# An antibody Fv against a Vibrionaceae NIPSNAP domain-containing protein

The target is a NIPSNAP domain-containing protein from Vibrionaceae: MAIVELREYKLRPGMMKKWLVWMESQILPYQISKGMKVLNTFTHEDEQGEQWFIWLREFQSMEHREEVYARTYNEWWKETMRPKVFEHIYENEVRVRLLSPQTLMD

Starting Fv, numbered sequentially along each chain: VH: EVQLVESGGGLVQPGGSLRLSCATSGYTVGEYWNHWMRQAPGKGLEWVAGIKALSGDTSYADSVKGRFTISVDKSKNTLYLQMNSLRAEDTAVYYCARSPGGLDKDFYNSIHVWGQGTLVTVSS VL: DIQMTQSPSSLSASVGDRVTITCRASQDIKGYLNWYQQKPGKAPKLLIYYAKYLASGVPSRFSGSGSGTDYTLTISSLQPEDFATYYCQQSYSLPFTFGAGTKVEIK

The predicted pose of the binder on its target:
């Protein structure tokens, strides 16, 4: 059963432009090369003026998600990339929901 | 609003059993790492057990391995800690807690949401 | 298991003072060090993660620094609400382990 992750990240003040550049130039190409299927990316400003990055990732199943995660979030990512992610976003504000995709449109 | 509320603490004799519950709201319990921490009276904090988001993989401190079981009931949005073969040194305030979500294969996260705790006293 | 040695165990300070608390890990934890504040009868509250990043909603007078085995929490100008016990915690490997705590008391 296919699943979609809805992920929401709150950006630290002044970091959105740097984040989007880095997402486009390094994070997305790397993660896609490991099997990540990224459906869409969005930005949102909330009522308090906080900046959010929102994106959707699709997997064929929970088992497939585990396989893609294992390839993507390896020791290099943990030591090199993950600390840099936290320069841009608040770890304690990461939000994730699992969605069941529905084929309501052609 | 995210809330975690522990219950099920109390007085129990050594060798006894107790099940703690952590009612969660404002998030889906299975989509985040959940933990049990404890703090003996007048002492520091100790990590007891964790259950990963999505996969449900569990891990335990050596001091409780084989005696305690962490679990999630997704239908009730509730985290549990089953404590068997209790010892005097298990006396503590027990906190349920949550890490940031969706990272069950990554690595260890900060503990950013905590319940208010429930007291377990193991005494004859 | 990674032991976390925290010092001092307690300190007395006045409002406005600069306070420094240190934490040493028994091995390199690669910056995976968190700081928590706990007030009597309350659950801990996350202040700093990954050695130096403020959690959302934490005042900028709190800062963290350090690498390898040695880490520091600094409060630049102590406020009345900062009198509490502070804990460091490594999140590099399981089991997560905490320092013994530093109680900050009013002078």
């Amino acid at each position: 059963m296919a699943i979609v992750e809805l992920r929401e990240y709150k950006l630290r003040p002044g970091m959105m432009k740097k984040w989007l550049v880095w997402m486009e130039s390094q994070i997305l190409p790397y993660q896609i090369s490991k099997g990540m299927k990224v459906l869409n990316t969005f930005t949102h400003e909330d009522e308090q003026g906080e900046q959010w990055f929102i994106w959707l990732r699709e997997f064929q199943s929970m088992e497939h998600r585990e396989e893609v995660y294992a390839r993507t979030y390896n020791e290099w990512w943990k030591e090199t990339m993950r600390p840099k992610v936290f320069e841009h976003i608040y770890e304690n504000e990461v939000r994730v929901r699992l969605l069941s995709p529905q084929t309501l449109m052609d | 609003e995210v809330q975690l509320v522990e219950s099920g603490g109390g007085l129990v004799q050594p060798g006894g059993s107790l099940r703690l519950s952590c009612a969660t709201s404002g998030y889906t319990v299975g989509e985040y790492w959940n933990h049990w921490m404890r703090q003996a009276p007048g002492k520091g904090l100790e990590w007891v057990a964790g259950i990963k988001a999505l996969s449900g993989d569990t891990s335990y401190a050596d001091s409780v391995k084989g005696r305690f079981t962490i679990s999630v009931d997704k239908s009730k949005n509730t985290l549990y800690l089953q404590m068997n073969s209790l010892r005097a040194e298990d006396t503590a305030v027990y906190y349920c807690a949550r890490s940031p979500g969706g990272l069950d294969k990554d690595f260890y996260n900060s503990i950013h949401v905590w319940g208010q705790g429930t007291l377990v006293t193991v005494s004859s | 298991d990674i032991q976390m040695t925290q010092s001092p165990s307690s300190l007395s300070a006045s409002v406005g003072d600069r306070v420094t608390i240190t934490c040493r890990a028994s091995q390199d934890i690669k910056g995976y060090l968190n700081w928590y504040q706990q007030k009597p009868g309350k659950a801990p509250k996350l202040l700093i993660y990954y050695a130096k990043y403020l959690a959302s909603g934490v005042p900028s007078r709190f800062s963290g620094s350090g690498s390898g085995t040695d880490y520091t929490l600094t409060i630049s100008s102590l406020q009345p609400e900062d009198f509490a016990t502070y804990y460091c915690q490594q999140s590099y490997s399981l089991p997560f382990t905490f320092g013994a705590g530093t109680k900050v008391e009013i002078k």

All structures and binding effects described here are computed, and none has been measured.

## Heavy-chain loops at target R97, R65 and R82

Design 1 makes the heavy-chain swaps E31A/L54F. E31 lies against target R97 and hydrogen-bonds to the L98 backbone, while L54 rests on target M62, R65 and L98. The pair is predicted to diminish binding sharply. No reliable pose emerges, but alanine cannot make glutamate's side-chain hydrogen bond, and phenylalanine may be too bulky for leucine's place.

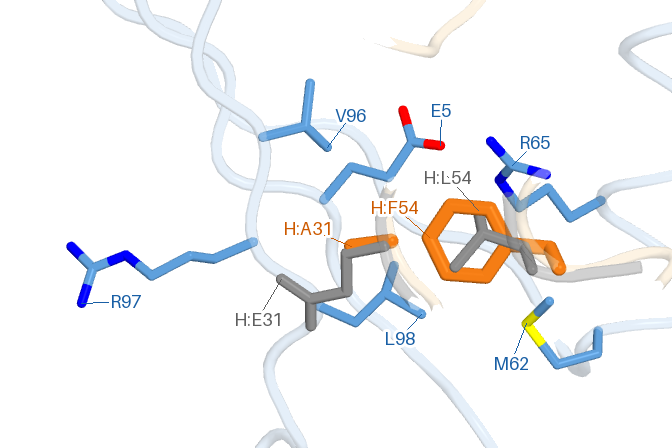
Heavy-chain E31A/L54F laid onto the earlier pose near target M62, R65, R97 and L98, with old side chains gray, new ones orange and target residues blue. Dashes in these pictures mark polar contacts in a single prediction; the discussion ignores those that don't recur across predictions.

Design 2 tries heavy-chain E31G/D104L, changing the same glutamate and a CDR-H3 aspartate that forms a salt bridge with target R65. Predicted affinity falls against the baseline, still the starting Fv. The pose is uncertain, though removing two acids that face arginines plausibly costs electrostatic attraction.

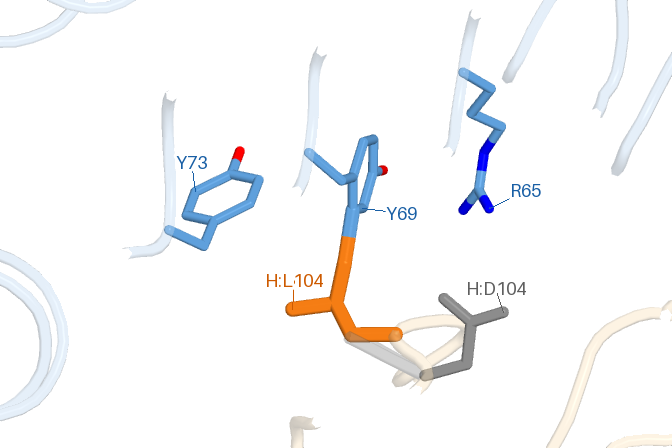
Heavy-chain D104L beside target R65, Y69 and Y73.

Design 3 is heavy-chain E31G/F107L, where F107 leans on target K78 and R82. The modelled interaction gets weaker, again without a dependable pose. Leucine lacks an aromatic face to set against those long, basic side chains, but the loss of E31 could equally be responsible.

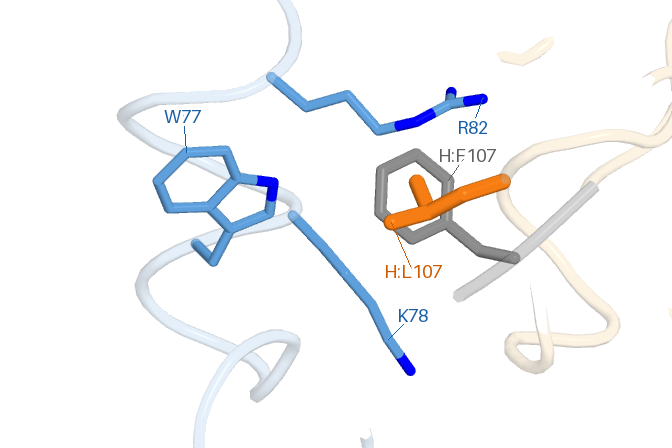
Heavy-chain F107L beside target W77, K78 and R82.

## CDR-H3 and the light chain around target F86 and E91

Design 4 combines heavy-chain S110Y with light-chain Y32E/Y53N. S110 hydrogen-bonds to target E91, Y32 bonds to the target K78 backbone, and Y53 covers target R12, F86 and E87. Predicted affinity falls steeply. The model cannot place the Fv with confidence; stripping two rings from the light-chain surface while adding bulk near target E91 probably spoils the fit.

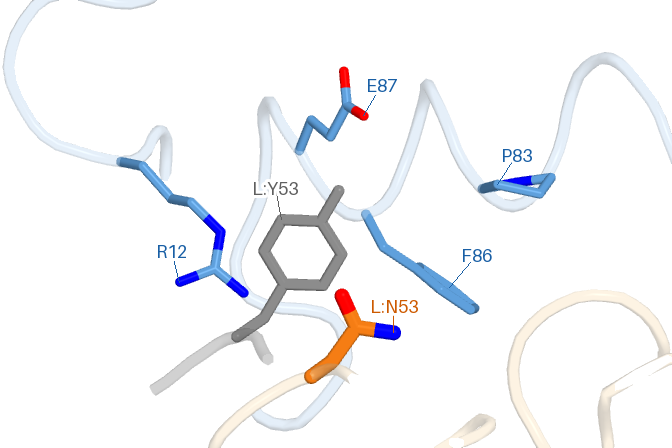
Light-chain Y53N beside target R12, P83, F86 and E87.

Design 5 makes heavy-chain D104Q/H112Q, replacing the partner of target R65 and a histidine that touches target N92. The modelled interaction gets much weaker, and no trustworthy pose results. Neutral glutamine cannot keep the salt bridge, which may matter, although the two swaps cannot be separated.

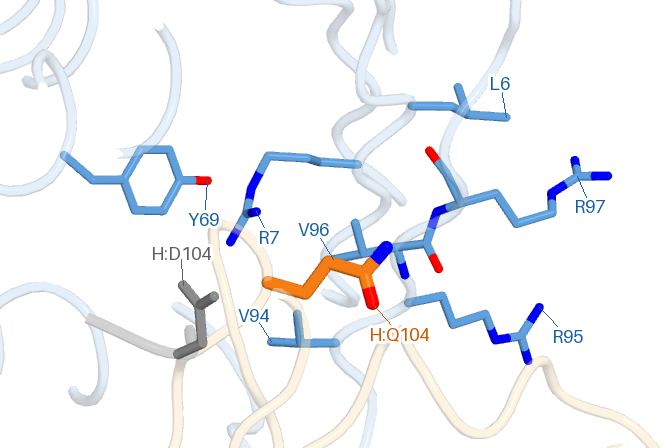
Heavy-chain D104Q laid onto the earlier pose, with target R7, Y69 and V94 through R97.

Design 6 joins heavy-chain K105S/Y108S to light-chain Y53F. K105 lies along target Y69, Y108 has no steady contact, and Y53 covers target R12, F86 and E87. The combination is predicted to boost binding and becomes the baseline.

S105 now hydrogen-bonds to target R7. S108 touches target F86 and bonds to E91 through both backbone and side chain, while light-chain F53 sits on target P83, F86 and E87. Heavy-chain F107 also gains contact with target F86 and E91, although light-chain Y32 loses its bond to target K78. The small serines may let CDR-H3 settle closer, but no single swap can take the credit.

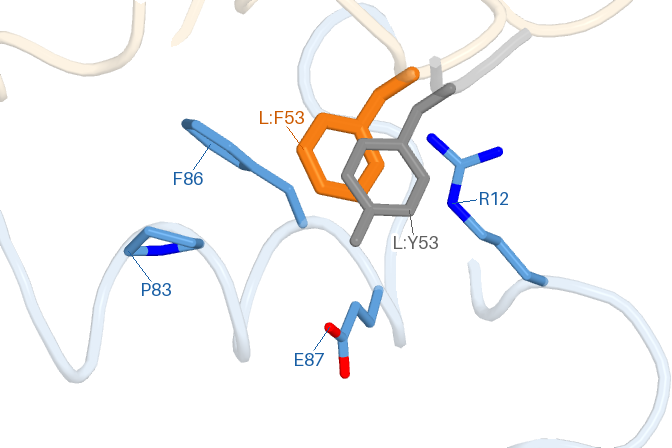
Light-chain Y53F beside target R12, P83, F86 and E87.

## The heavy chain along target E91 to L98

Design 7 introduces heavy-chain T28N/P100A. T28 has no lasting contact, and P100 rests against target E91. Predicted affinity rises, so both swaps are carried forward. N28 only grazes target R97, and A100 keeps the E91 contact. Nearby, heavy-chain E31 and Y32 gain packing against target L98 and V96, respectively. Removing proline's constraint may help the loops adjust to this strand, though the swapped residues' own contacts explain little.

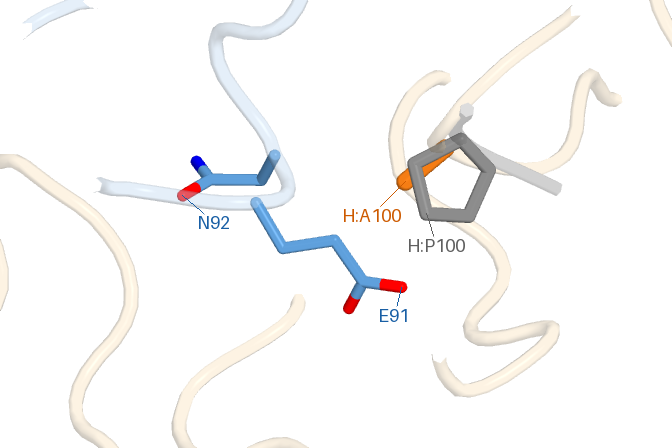
Heavy-chain P100A beside target E91 and N92.

Design 8 combines heavy-chain G30E/H112N with light-chain Y92D. Of the three, only H112 steadily touches the target, lying against N92 and bonding to its backbone. The set is predicted to diminish binding. N112 keeps the packing without the bond, and neither new acid finds a partner. The pose shifts: heavy-chain E31 leaves target R97 and L98 for a salt bridge with R65, and heavy-chain Y32 loses its packing on target V96. That weakened hold on the strand is a likely cause.

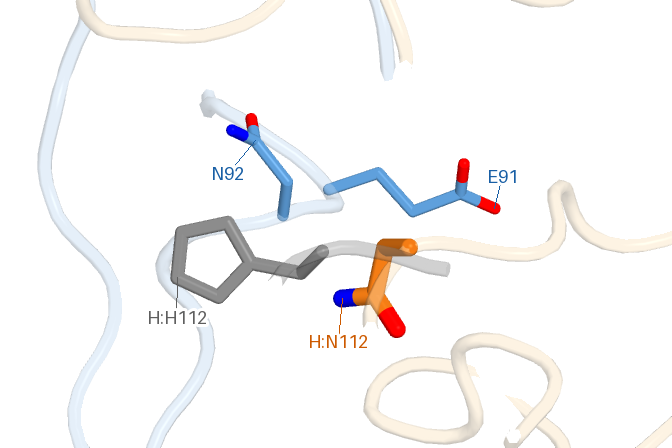
Heavy-chain H112N beside target E91 and N92.

## The tip of CDR-H3 and its neighbors

Design 9 makes heavy-chain L103I/F107W/S110R. In the baseline, L103 contacts target E5, V96 and L98, and its backbone bonds to R65. F107 nestles against target F86, E91 and V94, while S110 only brushes E91. The modelled interaction gets far weaker.

I103 moves toward target Y9 and V85, with backbone bonds to R7 and Y73, and W107 has no stable contact. R110 gains a salt bridge to target E91 but sits near the like charge of R82, and heavy-chain S108 loses its bonds to E91. The new salt bridge seems poor compensation for a rearranged loop.

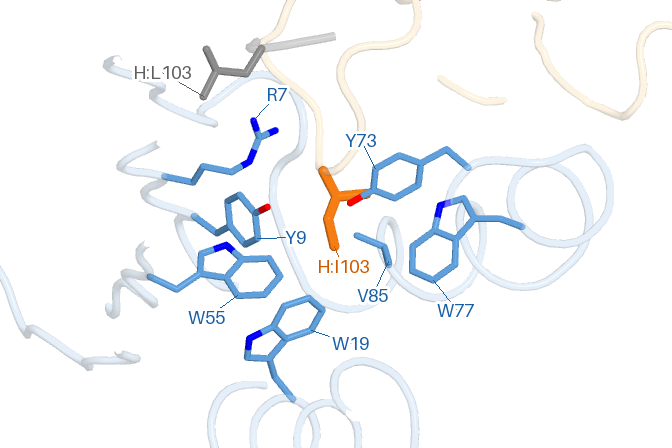
Heavy-chain L103I, with the old binder laid onto the new pose, near target R7, Y9, Y73 and V85.

Design 10 pairs heavy-chain Y32N/F107A with light-chain F53W. Y32 touches target V96 and bonds to its backbone, F107 meets target F86, E91 and V94, and F53 covers target P83, F86 and E87. Predicted affinity falls. Neither N32 nor A107 holds on to the target, while W53 trades target P83 for R12. The pose shifts and heavy-chain E31 again leaves the strand. Losing two contacting rings probably outweighs anything the larger tryptophan offers.

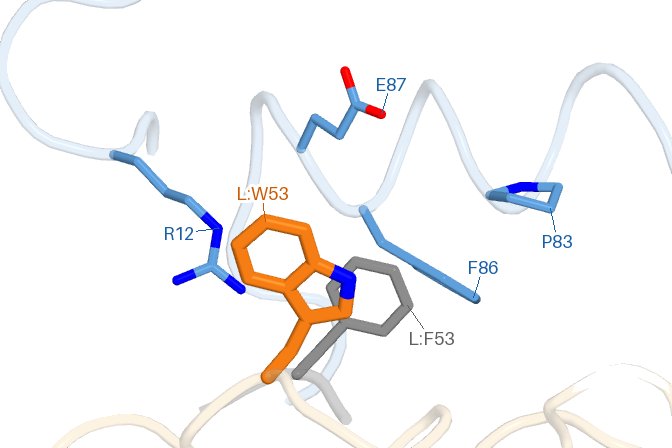
Light-chain F53W beside target R12, P83, F86 and E87.

Design 11 tests heavy-chain F107M/S108G, changing that same phenylalanine and the serine bonded to target E91. These swaps are predicted to diminish binding. M107 still reaches target F86 and E91, exchanging V94 for Y9, but G108 keeps only the backbone bond. Heavy-chain D106 and N109 make new polar contacts, which apparently do not make up for the missing ring and hydroxyl.

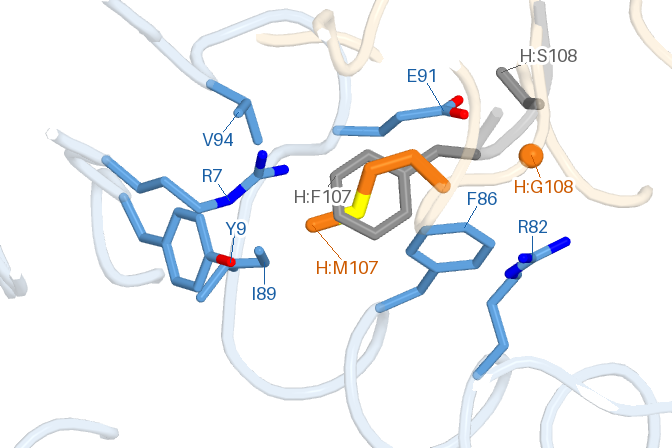
Heavy-chain F107M/S108G near target Y9, F86, E91 and V94.

## Contacts around target R12, E91, N92 and R65

Design 12 combines heavy-chain H112N with light-chain Y92D. H112 touches target N92 and bonds to its backbone, whereas Y92 has no steady partner. The modelled interaction gets stronger, and this becomes the baseline. N112 preserves histidine's contacts and D92 makes none, so the contacts do not explain the gain. Design 8 differs only by heavy-chain G30E, which singles out that swap as the liability there. Glycine may permit a CDR-H1 shape that glutamate disfavors.

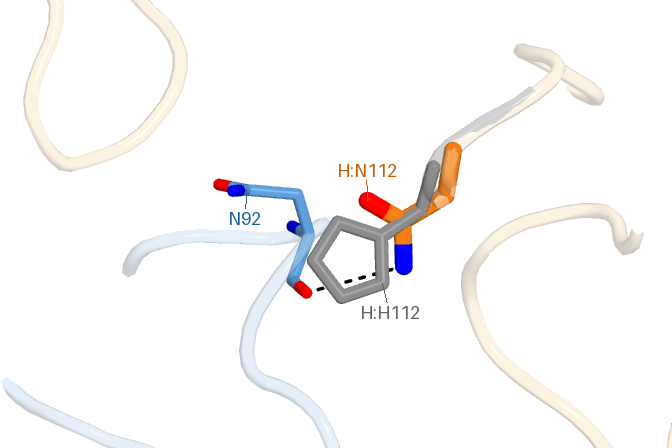
Heavy-chain H112N beside target N92.

Design 13 makes heavy-chain Y32S with light-chain Y49E/L54I. Y32 rests on target V96 and bonds to the V94 and V96 backbone. Y49, a framework residue, lies against target F86 and E91 and bonds to R12 and the I89 and E91 backbone. L54 bonds to target R12 through its own backbone. Predicted affinity falls a long way.

S32 loses touch with the target. E49 reaches target N92 but gives up R12, F86 and I89, and brings its negative charge close to E91. I54 retains the backbone bond, so the two lost tyrosines are the likelier causes.

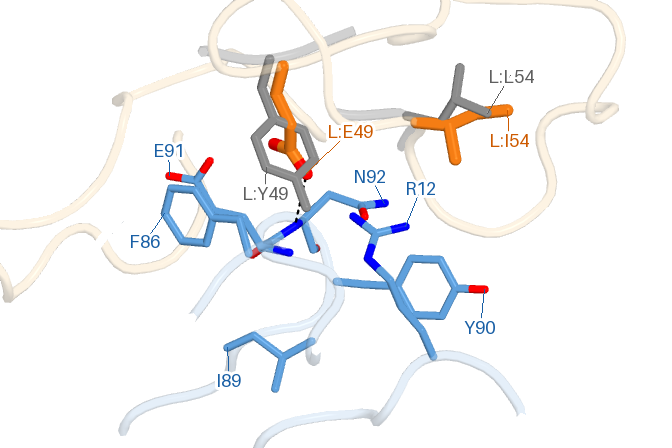
Light-chain Y49E/L54I near target R12, F86, I89, E91 and N92.

Design 14 is heavy-chain N28Y/S110N, at positions that only skim target R97 and E91, respectively. The pair is predicted to diminish binding severely. Y28 finds no steady contact. N110 hydrogen-bonds to target E91, but heavy-chain F107 loses its contact with that residue, and heavy-chain L103 loses its bond to target R65. Position 110 may have little room to spare, since tyrosine, arginine and asparagine all appear in much poorer designs, though always with other swaps.

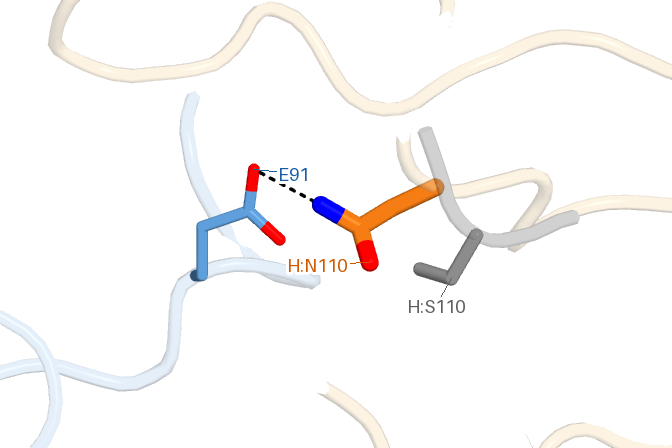
Heavy-chain S110N beside target E91.

Design 15 makes heavy-chain L54K/D104N/S108Y. L54 rests on target M62 and R65, D104 now only grazes target R65 and Y69, and S108 bonds to target E91. The modelled interaction gets much weaker, with no credible pose. Adding a positive charge and removing a negative one near target R65 may be unfavorable, and tyrosine at 108 undoes a swap from design 6.

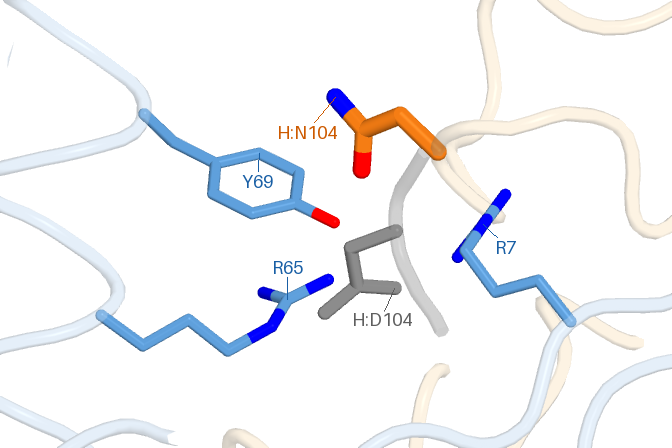
Heavy-chain D104N laid onto the earlier pose beside target R7, R65 and Y69.

## The whole interface

Design 12 is the best overall, with a confidently modelled interface and predicted binding far stronger than at the start. It carries heavy-chain T28N/P100A/K105S/Y108S/H112N and light-chain Y53F/Y92D.

Its sequence: VH: EVQLVESGGGLVQPGGSLRLSCATSGYNVGEYWNHWMRQAPGKGLEWVAGIKALSGDTSYADSVKGRFTISVDKSKNTLYLQMNSLRAEDTAVYYCARSAGGLDSDFSNSINVWGQGTLVTVSS VL: DIQMTQSPSSLSASVGDRVTITCRASQDIKGYLNWYQQKPGKAPKLLIYYAKFLASGVPSRFSGSGSGTDYTLTISSLQPEDFATYYCQQSDSLPFTFGAGTKVEIK

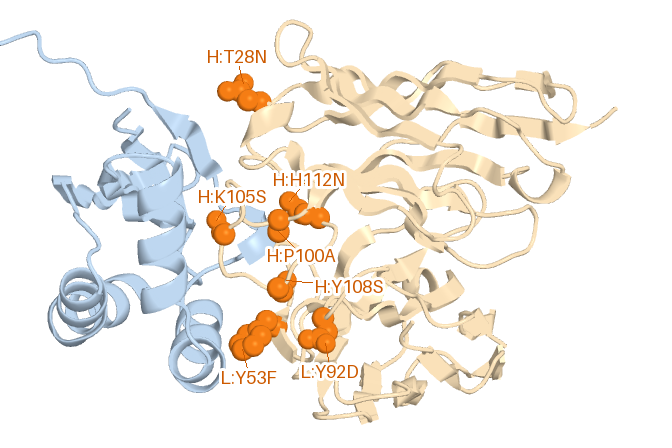
The final complex, with the target pale blue, the binder pale orange and side chains that differ from the start as orange spheres.

The predictions favor aromatic cover for target F86, supplied by heavy-chain F107 and light-chain Y49, Y50 and F53. Along target V94 to L98, they favor heavy-chain Y32 and E31, which both pack and hydrogen-bond to the target backbone. Small polar side chains suit the heavy-chain positions facing target R7, E91 and N92: serine at 105 and 108, and asparagine at 112. The best design also keeps heavy-chain D106 paired with target R82, and heavy-chain leucines 54 and 103 against target M62 and V96, respectively.

The predictions argue most directly against glutamate at heavy-chain 30. Less certainly, because those swaps come in groups, they disfavor replacing heavy-chain E31, Y32, L54, D104 or F107, enlarging heavy-chain S110, and putting an acid at light-chain 49 beside target E91. A new hydrogen bond or salt bridge is not expected to help if it displaces the contacts around it.